Designing a minibinder against a heat-shock protein

The target is a heat-shock protein from unclassified Candidatus Omnitrophota.

Target sequence, possibly a single domain: MWRFIMENEILKPTVCPNVLVKHDDKNEGLDVEVDLPAVDKNKIDLTLGESGFCVYAERDDEKYEGCFHLAHLVNKNKAKAKYENGLLKFNVPFKESIKEKNIRIE

Starting minibinder sequence: QRLYDPVYFFSDPRNGRIQYSAEFFEENGQLRADLRRNGEFIRRYDVEKRPDESLSEFLRRFRREHVQ

Here is the predicted structure of the unmutated complex.
Amino acid sequence: MWRFIMENEILKPTVCPNVLVKHDDKNEGLDVEVDLPAVDKNKIDLTLGESGFCVYAERDDEKYEGCFHLAHLVNKNKAKAKYENGLLKFNVPFKESIKEKNIRIE
Amino acid sequence: QRLYDPVYFFSDPRNGRIQYSAEFFEENGQLRADLRRNGEFIRRYDVEKRPDESLSEFLRRFRREHVQ
């Protein structure tokens, strides 16, 4: 009768972590915070694309797994990440700096 | 916050594979949130962050009020 409970006894439950995405203070990229309480930082798998990222991690009684869309194209090769106190934090710059130009009219 | 819109992702408390997102933005002094479930738009809410409420307290209250 309790199929969800029976399934959890066979497999660790998988949950999508909480994530906060915001522009950084200089509006040059995104600051991302991922709640990953009590995980082994050396086994966090953070994969970043140009318009999204995925996180995989594991603790004793749960798996964390999720993919998240970013509303801006980012330079995935310049991301910097740090894990402290159950929180994975990273910054990723926008892919292109926006510069305004006057357009010549012929 | 100046002109950008923070996005908060969180899981359904009864099914950790269901993802919600709330994009917060301000229009004409009114804070609003667009709630999505697995990418599908659900509803726009008028919301209020209280002056003595931390960001974390506001986000937990938003989840409690709008997501079972």

Every structure and outcome here is a computed prediction, and no binding has been measured.

1. What happens when Y4T and F9L are made together in the binder's first strand? The modelled interaction gets weaker, so the starting sequence remains the working design. Binder Tyr4 has no consistent partner, while Phe9 pairs its backbone with target Val19 and rests its ring against target Val19, Val21 and Phe68. The variant cannot be placed on the target with confidence. Leucine may cover this nonpolar patch less well than a flat ring, but the round does not separate the two edits.

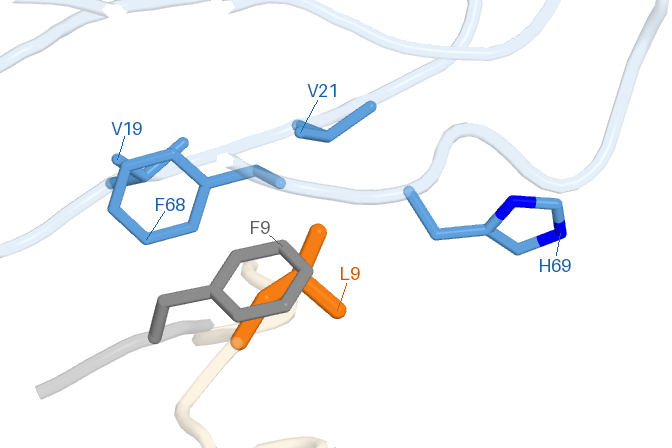
F9L is shown with the old side chain in gray, the new one in orange, and target Val19, Val21, Phe68 and His69 in blue. Dashes in these pictures mark polar contacts in a single prediction; the text counts only contacts that most of the models share.

2. What does S11P do, further along the same strand? Predicted affinity decreases, and the edit is dropped. Binder Ser11 lies against target Cys16 and hydrogen-bonds to its backbone, whereas the proline variant has no reliable bound arrangement. Proline has neither a hydroxyl nor a backbone NH, and it restricts the shape of the chain, so it could cost both the polar contact and the local strand geometry.

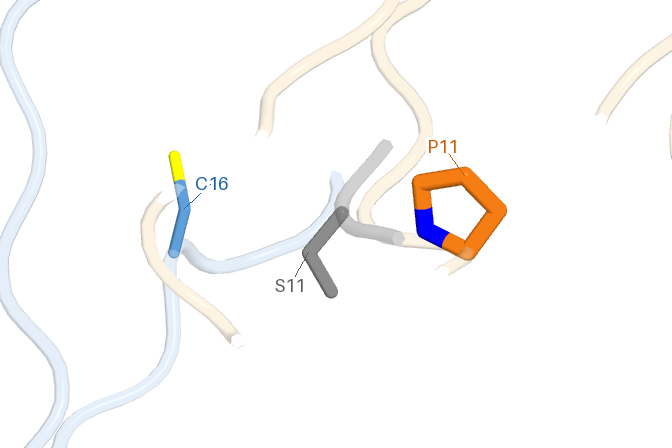
S11P is shown beside target Cys16, with the variant laid onto the earlier design's pose.

3. How does Q19V, in the binder's second strand, fare? The variant is less likely to bind, by the model, and Gln19 stays. This glutamine hydrogen-bonds to the backbone of target Cys67 and leans on target Phe68. With valine, the binder's placement becomes uncertain. Valine generally suits strands, but its short hydrocarbon side chain cannot make that hydrogen bond, which may account for the result.

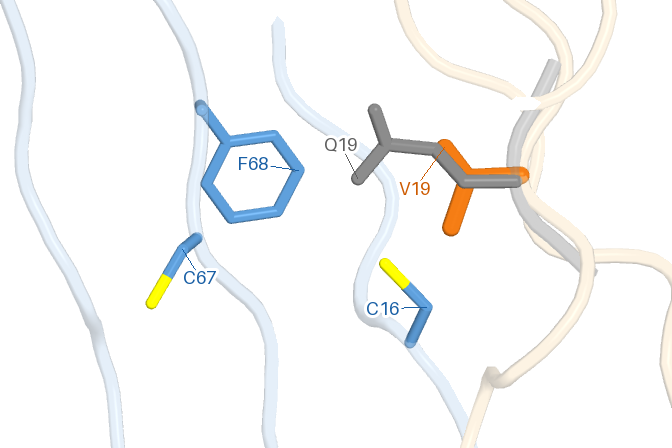
Q19V is overlaid on the earlier design's pose, near target Cys16, Cys67 and Phe68.

4. What follows from V7I in the first strand? The modelled interaction weakens, and the working design is unchanged. Binder Val7 pairs with target Val21 through the backbone, a bond that isoleucine could also make in principle. Yet the variant yields no dependable complex. Room for the extra carbon may be limited, though the contacts do not establish a cause.

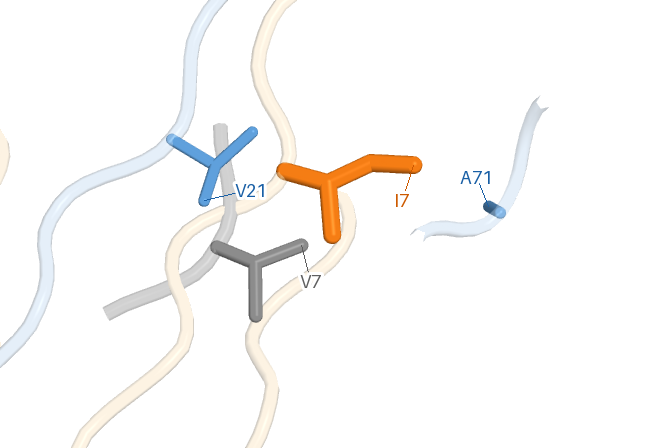
V7I is shown with target Val21 and Ala71.

5. What if D5S accompanies F9L in the first strand? Predicted affinity falls, and neither edit is kept. Binder Asp5 only grazes target Val21, while Phe9 sits against target Val19, Val21 and Phe68. The new contacts are too uncertain to describe. Because this round and round 1 share F9L, the missing ring is a plausible cause, but the companion edits could also contribute.

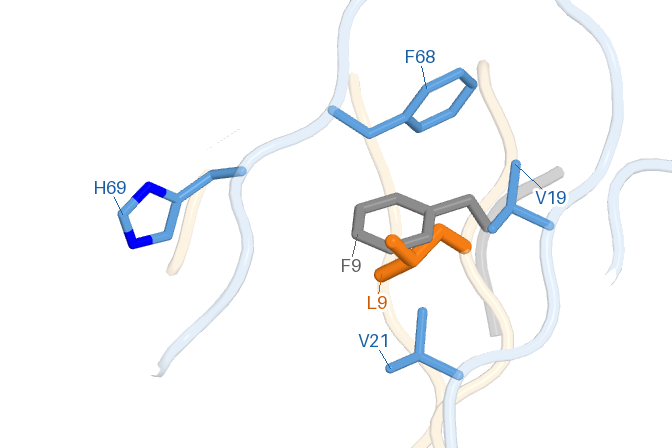
The F9L edit of this pair appears among target Val19, Val21, Phe68 and His69.

6. How does a different ring, introduced by F9H, affect the design? By the model, binding becomes less likely, so Phe9 remains. The backbone pairing and nonpolar contacts of binder Phe9 give way to a complex with no trustworthy geometry. Histidine is aromatic, but it is smaller and more polar than phenylalanine. This suggests that a ring alone is not enough for the patch formed by target Val19, Val21 and Phe68.

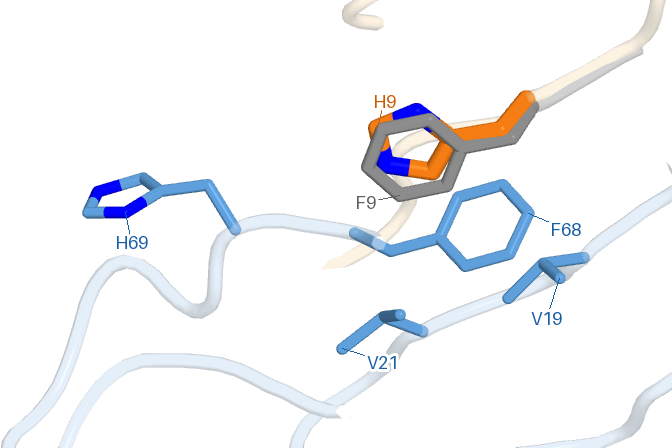
F9H is shown with target Val19, Val21, Phe68 and His69.

7. What is the effect of Y8L, next door in the strand? The modelled interaction gets weaker, and the edit is set aside. Binder Tyr8 stretches across target Asn18, Val19 and Leu20, while the leucine variant finds no well-defined seat. Tyrosine offers a broad face with a polar tip, which probably matches this mixed stretch of target better than a compact aliphatic group does.

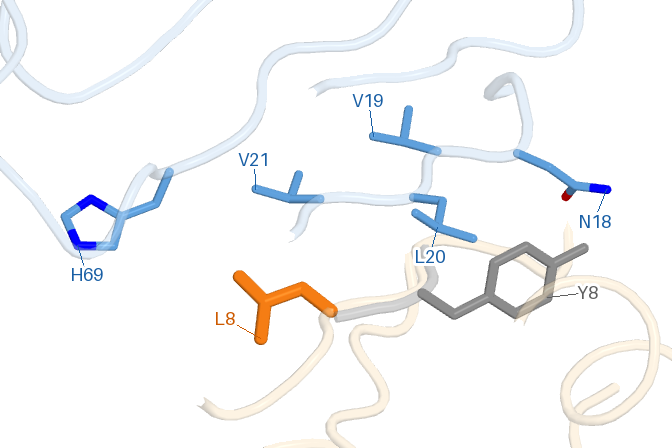
Y8L is shown alongside target Asn18, Val19, Leu20, Val21 and His69.

8. What comes of placing proline in the first strand with F9P? Predicted affinity decreases, and the working design keeps Phe9. The model cannot position this variant reliably. Proline lacks the ring that meets target Val19, Val21 and Phe68, and it fits poorly within a regular strand. It therefore probably disturbs the backbone pairing with target Val19 as well as the side-chain packing.

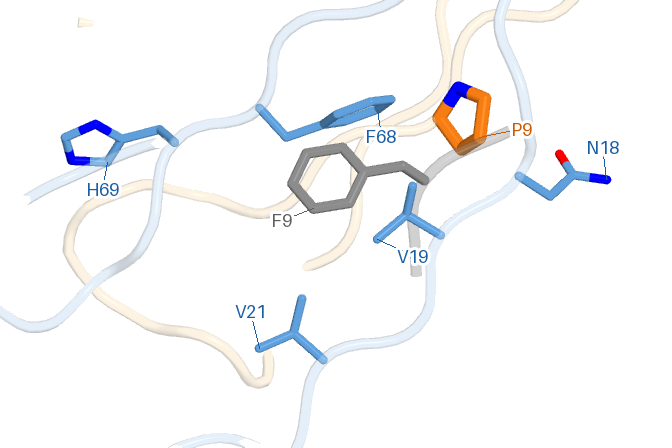
F9P is shown with target Asn18, Val19, Val21, Phe68 and His69.

9. What does the first-strand edit Y4T do on its own? The binder is less likely to bind, by the model, and Tyr4 is retained. That tyrosine has no persistent contact with the target, and the threonine variant has no secure placement, so the contacts leave the result unexplained. The round does show that the decline in round 1 cannot simply be assigned to F9L.

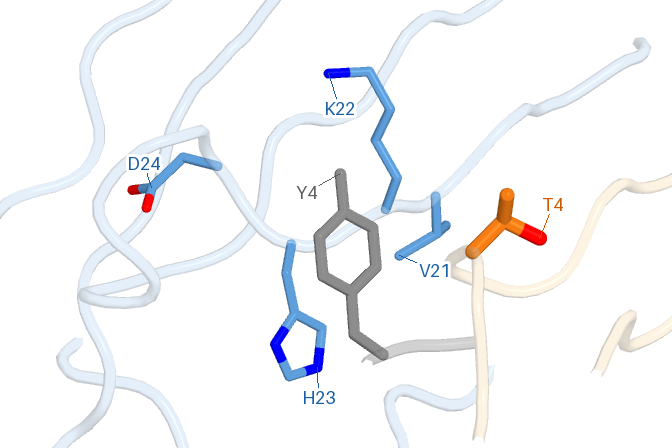
Y4T is laid onto the earlier design's pose, with target Val21, Lys22, His23 and Asp24 drawn.

10. How does the second strand respond to Q19E? The modelled interaction weakens, and the edit is discarded. Binder Gln19 contacts target Phe68 and the backbone of target Cys67, but the glutamate variant's position is unresolved. Glutamate has nearly the same shape, yet it carries a charge and lacks the amide NH2. Valine and glutamate both remove a side-chain hydrogen-bond donor, which suggests that the bond to target Cys67 matters in this design.

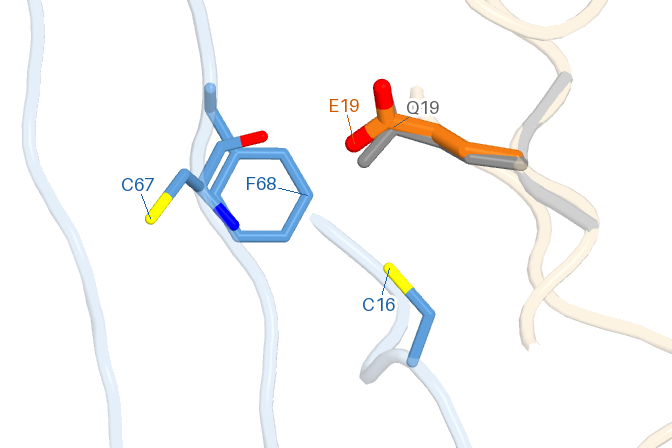
Q19E is superimposed on the earlier design's pose, beside target Cys16, Cys67 and Phe68.

11. What happens with R2H, in the loop at the binder's N-terminus? Predicted affinity increases greatly, and this variant becomes the working design. Binder Arg2 hydrogen-bonds to target His23 and touches target Asn27, whereas His2 makes no lasting contact with the target. The gain is therefore not explained by a new contact at this position. Removing a long, charged side chain may let the neighboring strand settle more favorably, but that is conjecture.

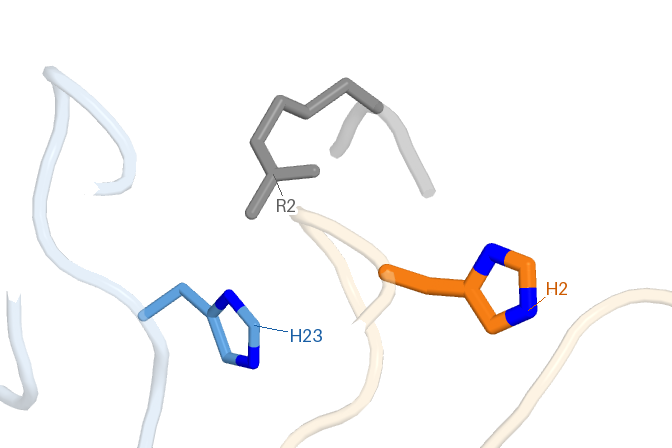
R2H is shown near target His23, with the old binder laid onto the new pose.

12. With His2 in place, what does F9A do? The modelled interaction becomes much weaker, and the edit is rejected. Binder Phe9 still pairs with target Val19 and covers target Val19, Val21 and Phe68, while the alanine variant cannot be docked convincingly. Alanine retains the backbone groups needed for pairing but has only a methyl side chain, so the loss points to the ring as an anchor.

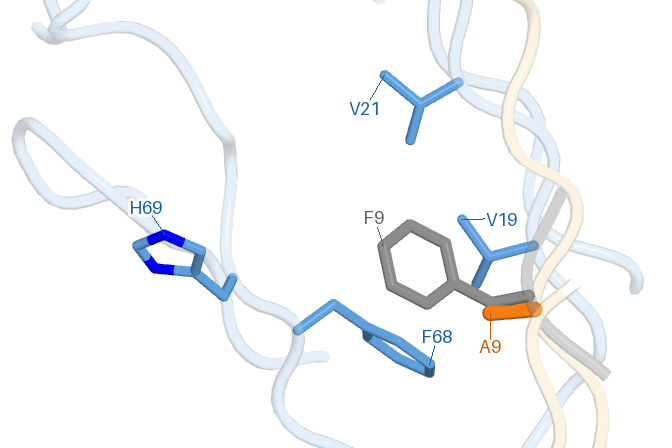
F9A is shown with target Val19, Val21, Phe68 and His69.

13. What do P6M and F10S do together in the first strand? The design is far more likely to bind, by the model, and both edits join R2H in the working design. Binder Pro6 touches target Lys22, and Met6 reaches both Lys22 and Leu20. Binder position 10 only brushes target Asn18, before and after. The binder also shifts: its Leu3 gains a backbone hydrogen bond to target Asn27, and its Asp5 gains backbone pairing and a further hydrogen bond with target His23. In exchange, binder Phe9 leaves target Val21, binder Gln19 leaves target Phe68, and binder Gly16 loses its backbone pairing with target Cys16. Replacing proline may let the strand pair further toward its N-terminus, though neither edit can be credited alone.

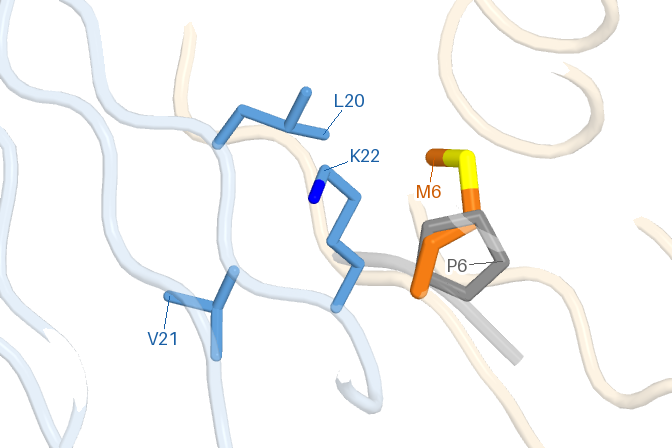
P6M is shown with target Leu20, Val21 and Lys22.

14. How does F9A fare in this shifted arrangement? Predicted affinity drops sharply, and Phe9 stays. In the working design, binder Phe9 pairs with target Val19 and presses against target Val19 and Phe68. With alanine, no credible bound position emerges. The added bonds near the start of the strand apparently cannot make up for the ring.

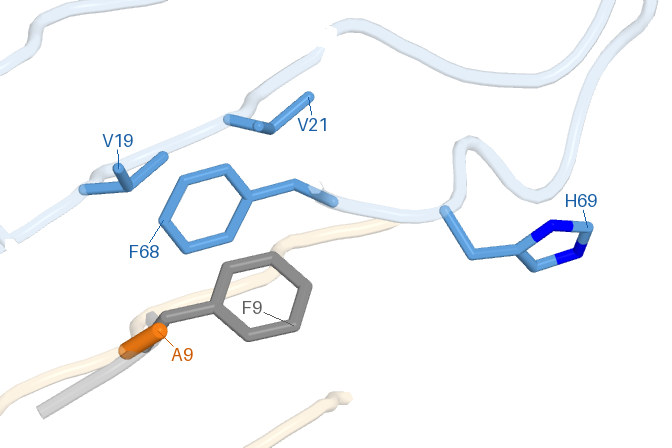
F9A in the shifted design is shown with target Val19, Val21, Phe68 and His69.

15. What is the result of G16P in the second strand? The modelled interaction gets far weaker, so the edit is not carried forward. Binder Gly16 has no regular target partner at this stage, and Pro16 makes only glancing contact with target Thr14 and Cys16. The binder moves, losing the bond from its Leu3 to target Asn27, along with its Tyr4 packing and Asp5 backbone pairing at target His23. Glycine permits backbone angles that proline cannot adopt, so a local distortion may pull the first strand out of position.

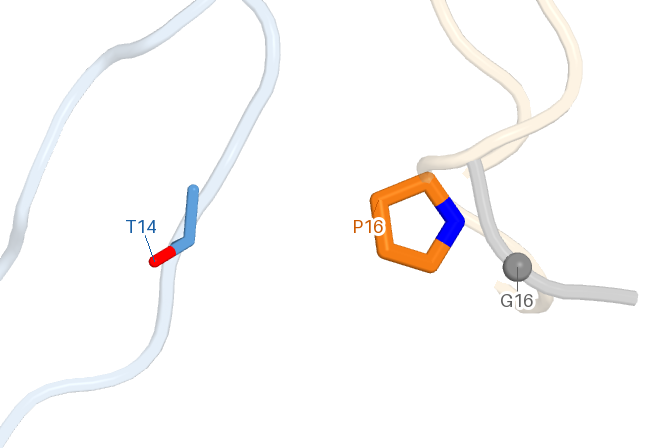
G16P is shown near target Thr14, with the old binder laid onto the new pose.

16. What follows from V7T in the first strand? Predicted affinity increases, and Thr7 enters the working design. The backbone pairing with target Val21 is preserved. Elsewhere, binder Asp5 gains contact with target His72, and binder Met6 lets go of target Leu20. Threonine keeps the branching and approximate size of valine while adding a hydroxyl. Together with V7I on the starting design, this suggests that the site favors a small side chain, although the contacts show no direct role for the hydroxyl.

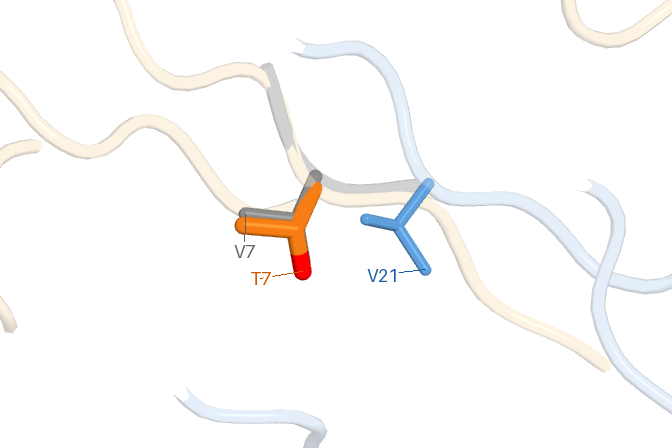
V7T is shown beside target Val21.

17. How does R17V, in the second strand, affect the design? The model makes binding much less likely, and Arg17 is kept. Binder Arg17 hydrogen-bonds to the backbone of target Cys67 and lies along target Phe68, as Gln19 does in the starting design. Val17 touches target Cys16 instead. Binder Met6, Tyr8 and Leu55 gain contacts with target Leu20, Asn18 and Lys22, respectively, but binder Leu3, Tyr4 and Asp5 lose interactions with target Asn27 and His23. A long hydrogen-bond donor here seems to help hold the whole binder in place.

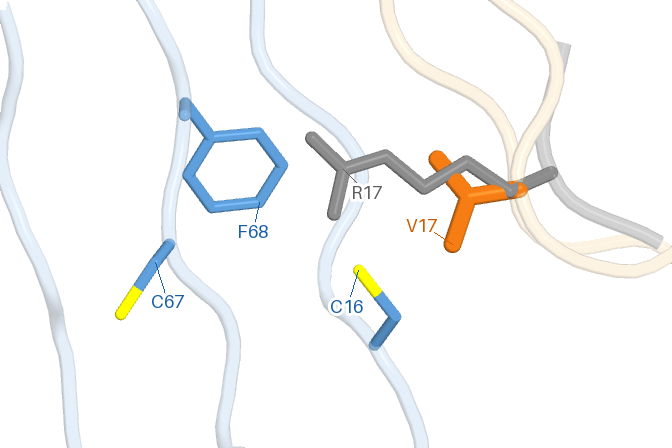
R17V is shown with target Cys16, Cys67 and Phe68.

18. What does an aromatic ring do at binder position 6, through M6F? The modelled interaction weakens greatly, and the working design retains Met6. That first-strand methionine rests against target Lys22, while the phenylalanine variant cannot be positioned with any certainty. Methionine can bend alongside the hydrocarbon part of a lysine, and a wide, rigid ring may not fit the same space.

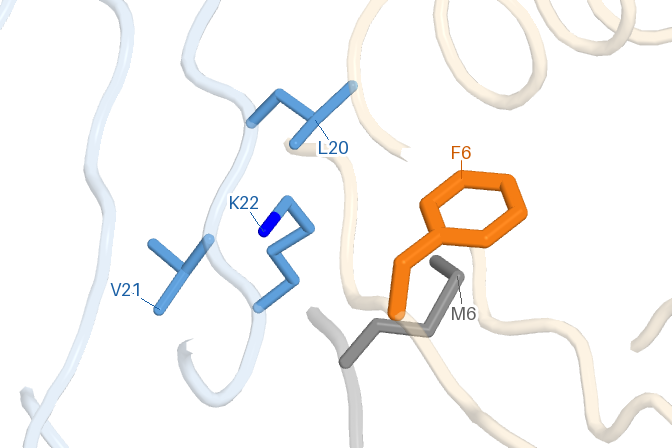
M6F is shown with target Leu20, Val21 and Lys22.

19. What happens when F9M puts a flexible nonpolar chain in the first strand? Predicted affinity decreases by a large margin, and the edit is dropped. Binder Met9 keeps the backbone pairing with target Val19 and the contacts with target Val19 and Phe68. However, binder Ser11 no longer rests on target Cys16, binder Arg17 loses its bond to target Cys67, and binder Asp5 loses its packing against target His72. Touching the same residues appears insufficient, and the rigid shape of phenylalanine may set the position on which other contacts depend.

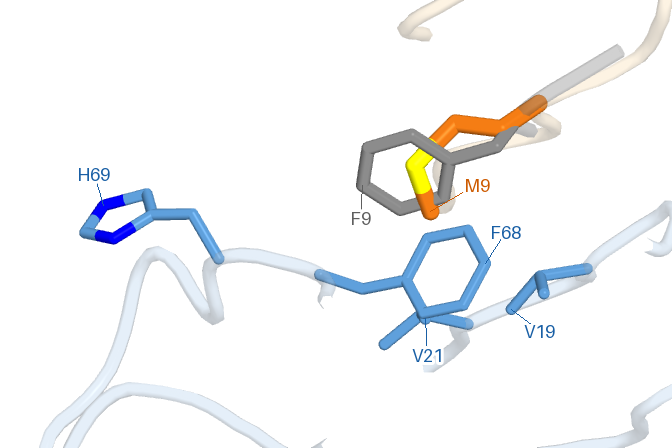
F9M is shown with target Val19, Val21, Phe68 and His69.

The best design overall carries R2H, P6M, V7T and F10S. Its predicted affinity is far higher than that of the starting design, and its interface is modelled with confidence.

Final sequence: QHLYDMTYFSSDPRNGRIQYSAEFFEENGQLRADLRRNGEFIRRYDVEKRPDESLSEFLRRFRREHVQ

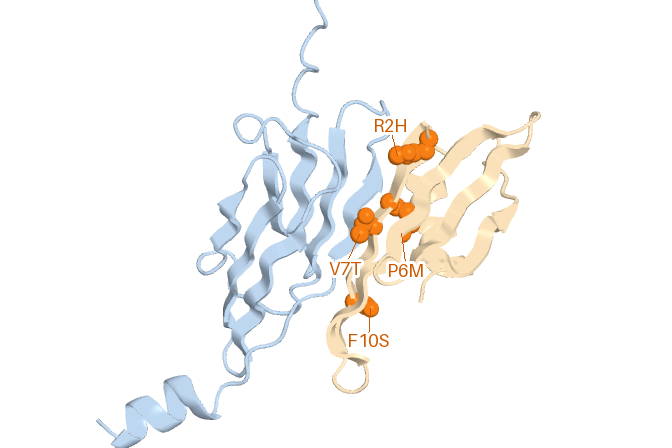
The whole final complex is shown with the target in pale blue, the binder in pale orange, and the side chains that differ from the start as orange spheres.

The predictions favor a binder that lays a strand along target residues 18 to 23, with binder Asp5, Thr7 and Phe9 pairing through the backbone with target His23, Val21 and Val19, respectively. The clearest side-chain preference is phenylalanine at binder position 9, against target Val19 and Phe68. The model also favors a broad tyrosine at position 8, a small branched threonine at 7 and a flexible methionine at 6. Polar residues flank this stretch: binder Asp5 hydrogen-bonds to target His23 and His72, and binder Ser11 meets target Cys16 and Asn18.

From the second strand, the predictions favor a long hydrogen-bond donor reaching the backbone of target Cys67, a role filled by Arg17 in the final design. Further contacts come from binder Ser54 and Ser56, which bond to target Asp25, from binder Leu59 against target Lys22 and His23, and from binder Arg63 against target Leu20. Binder Arg60 forms a salt bridge with target Glu33, although it also sits near the like charges of target Lys22 and Lys89. No round tests these loop and helix positions.

The predictions disfavor proline at binder positions 9, 11 and 16, extra bulk at 6 or 7, smaller replacements for the rings at 4, 8 and 9, and removal of the second strand's donor. They also do better with histidine than arginine at position 2, even though it is the arginine that contacts the target.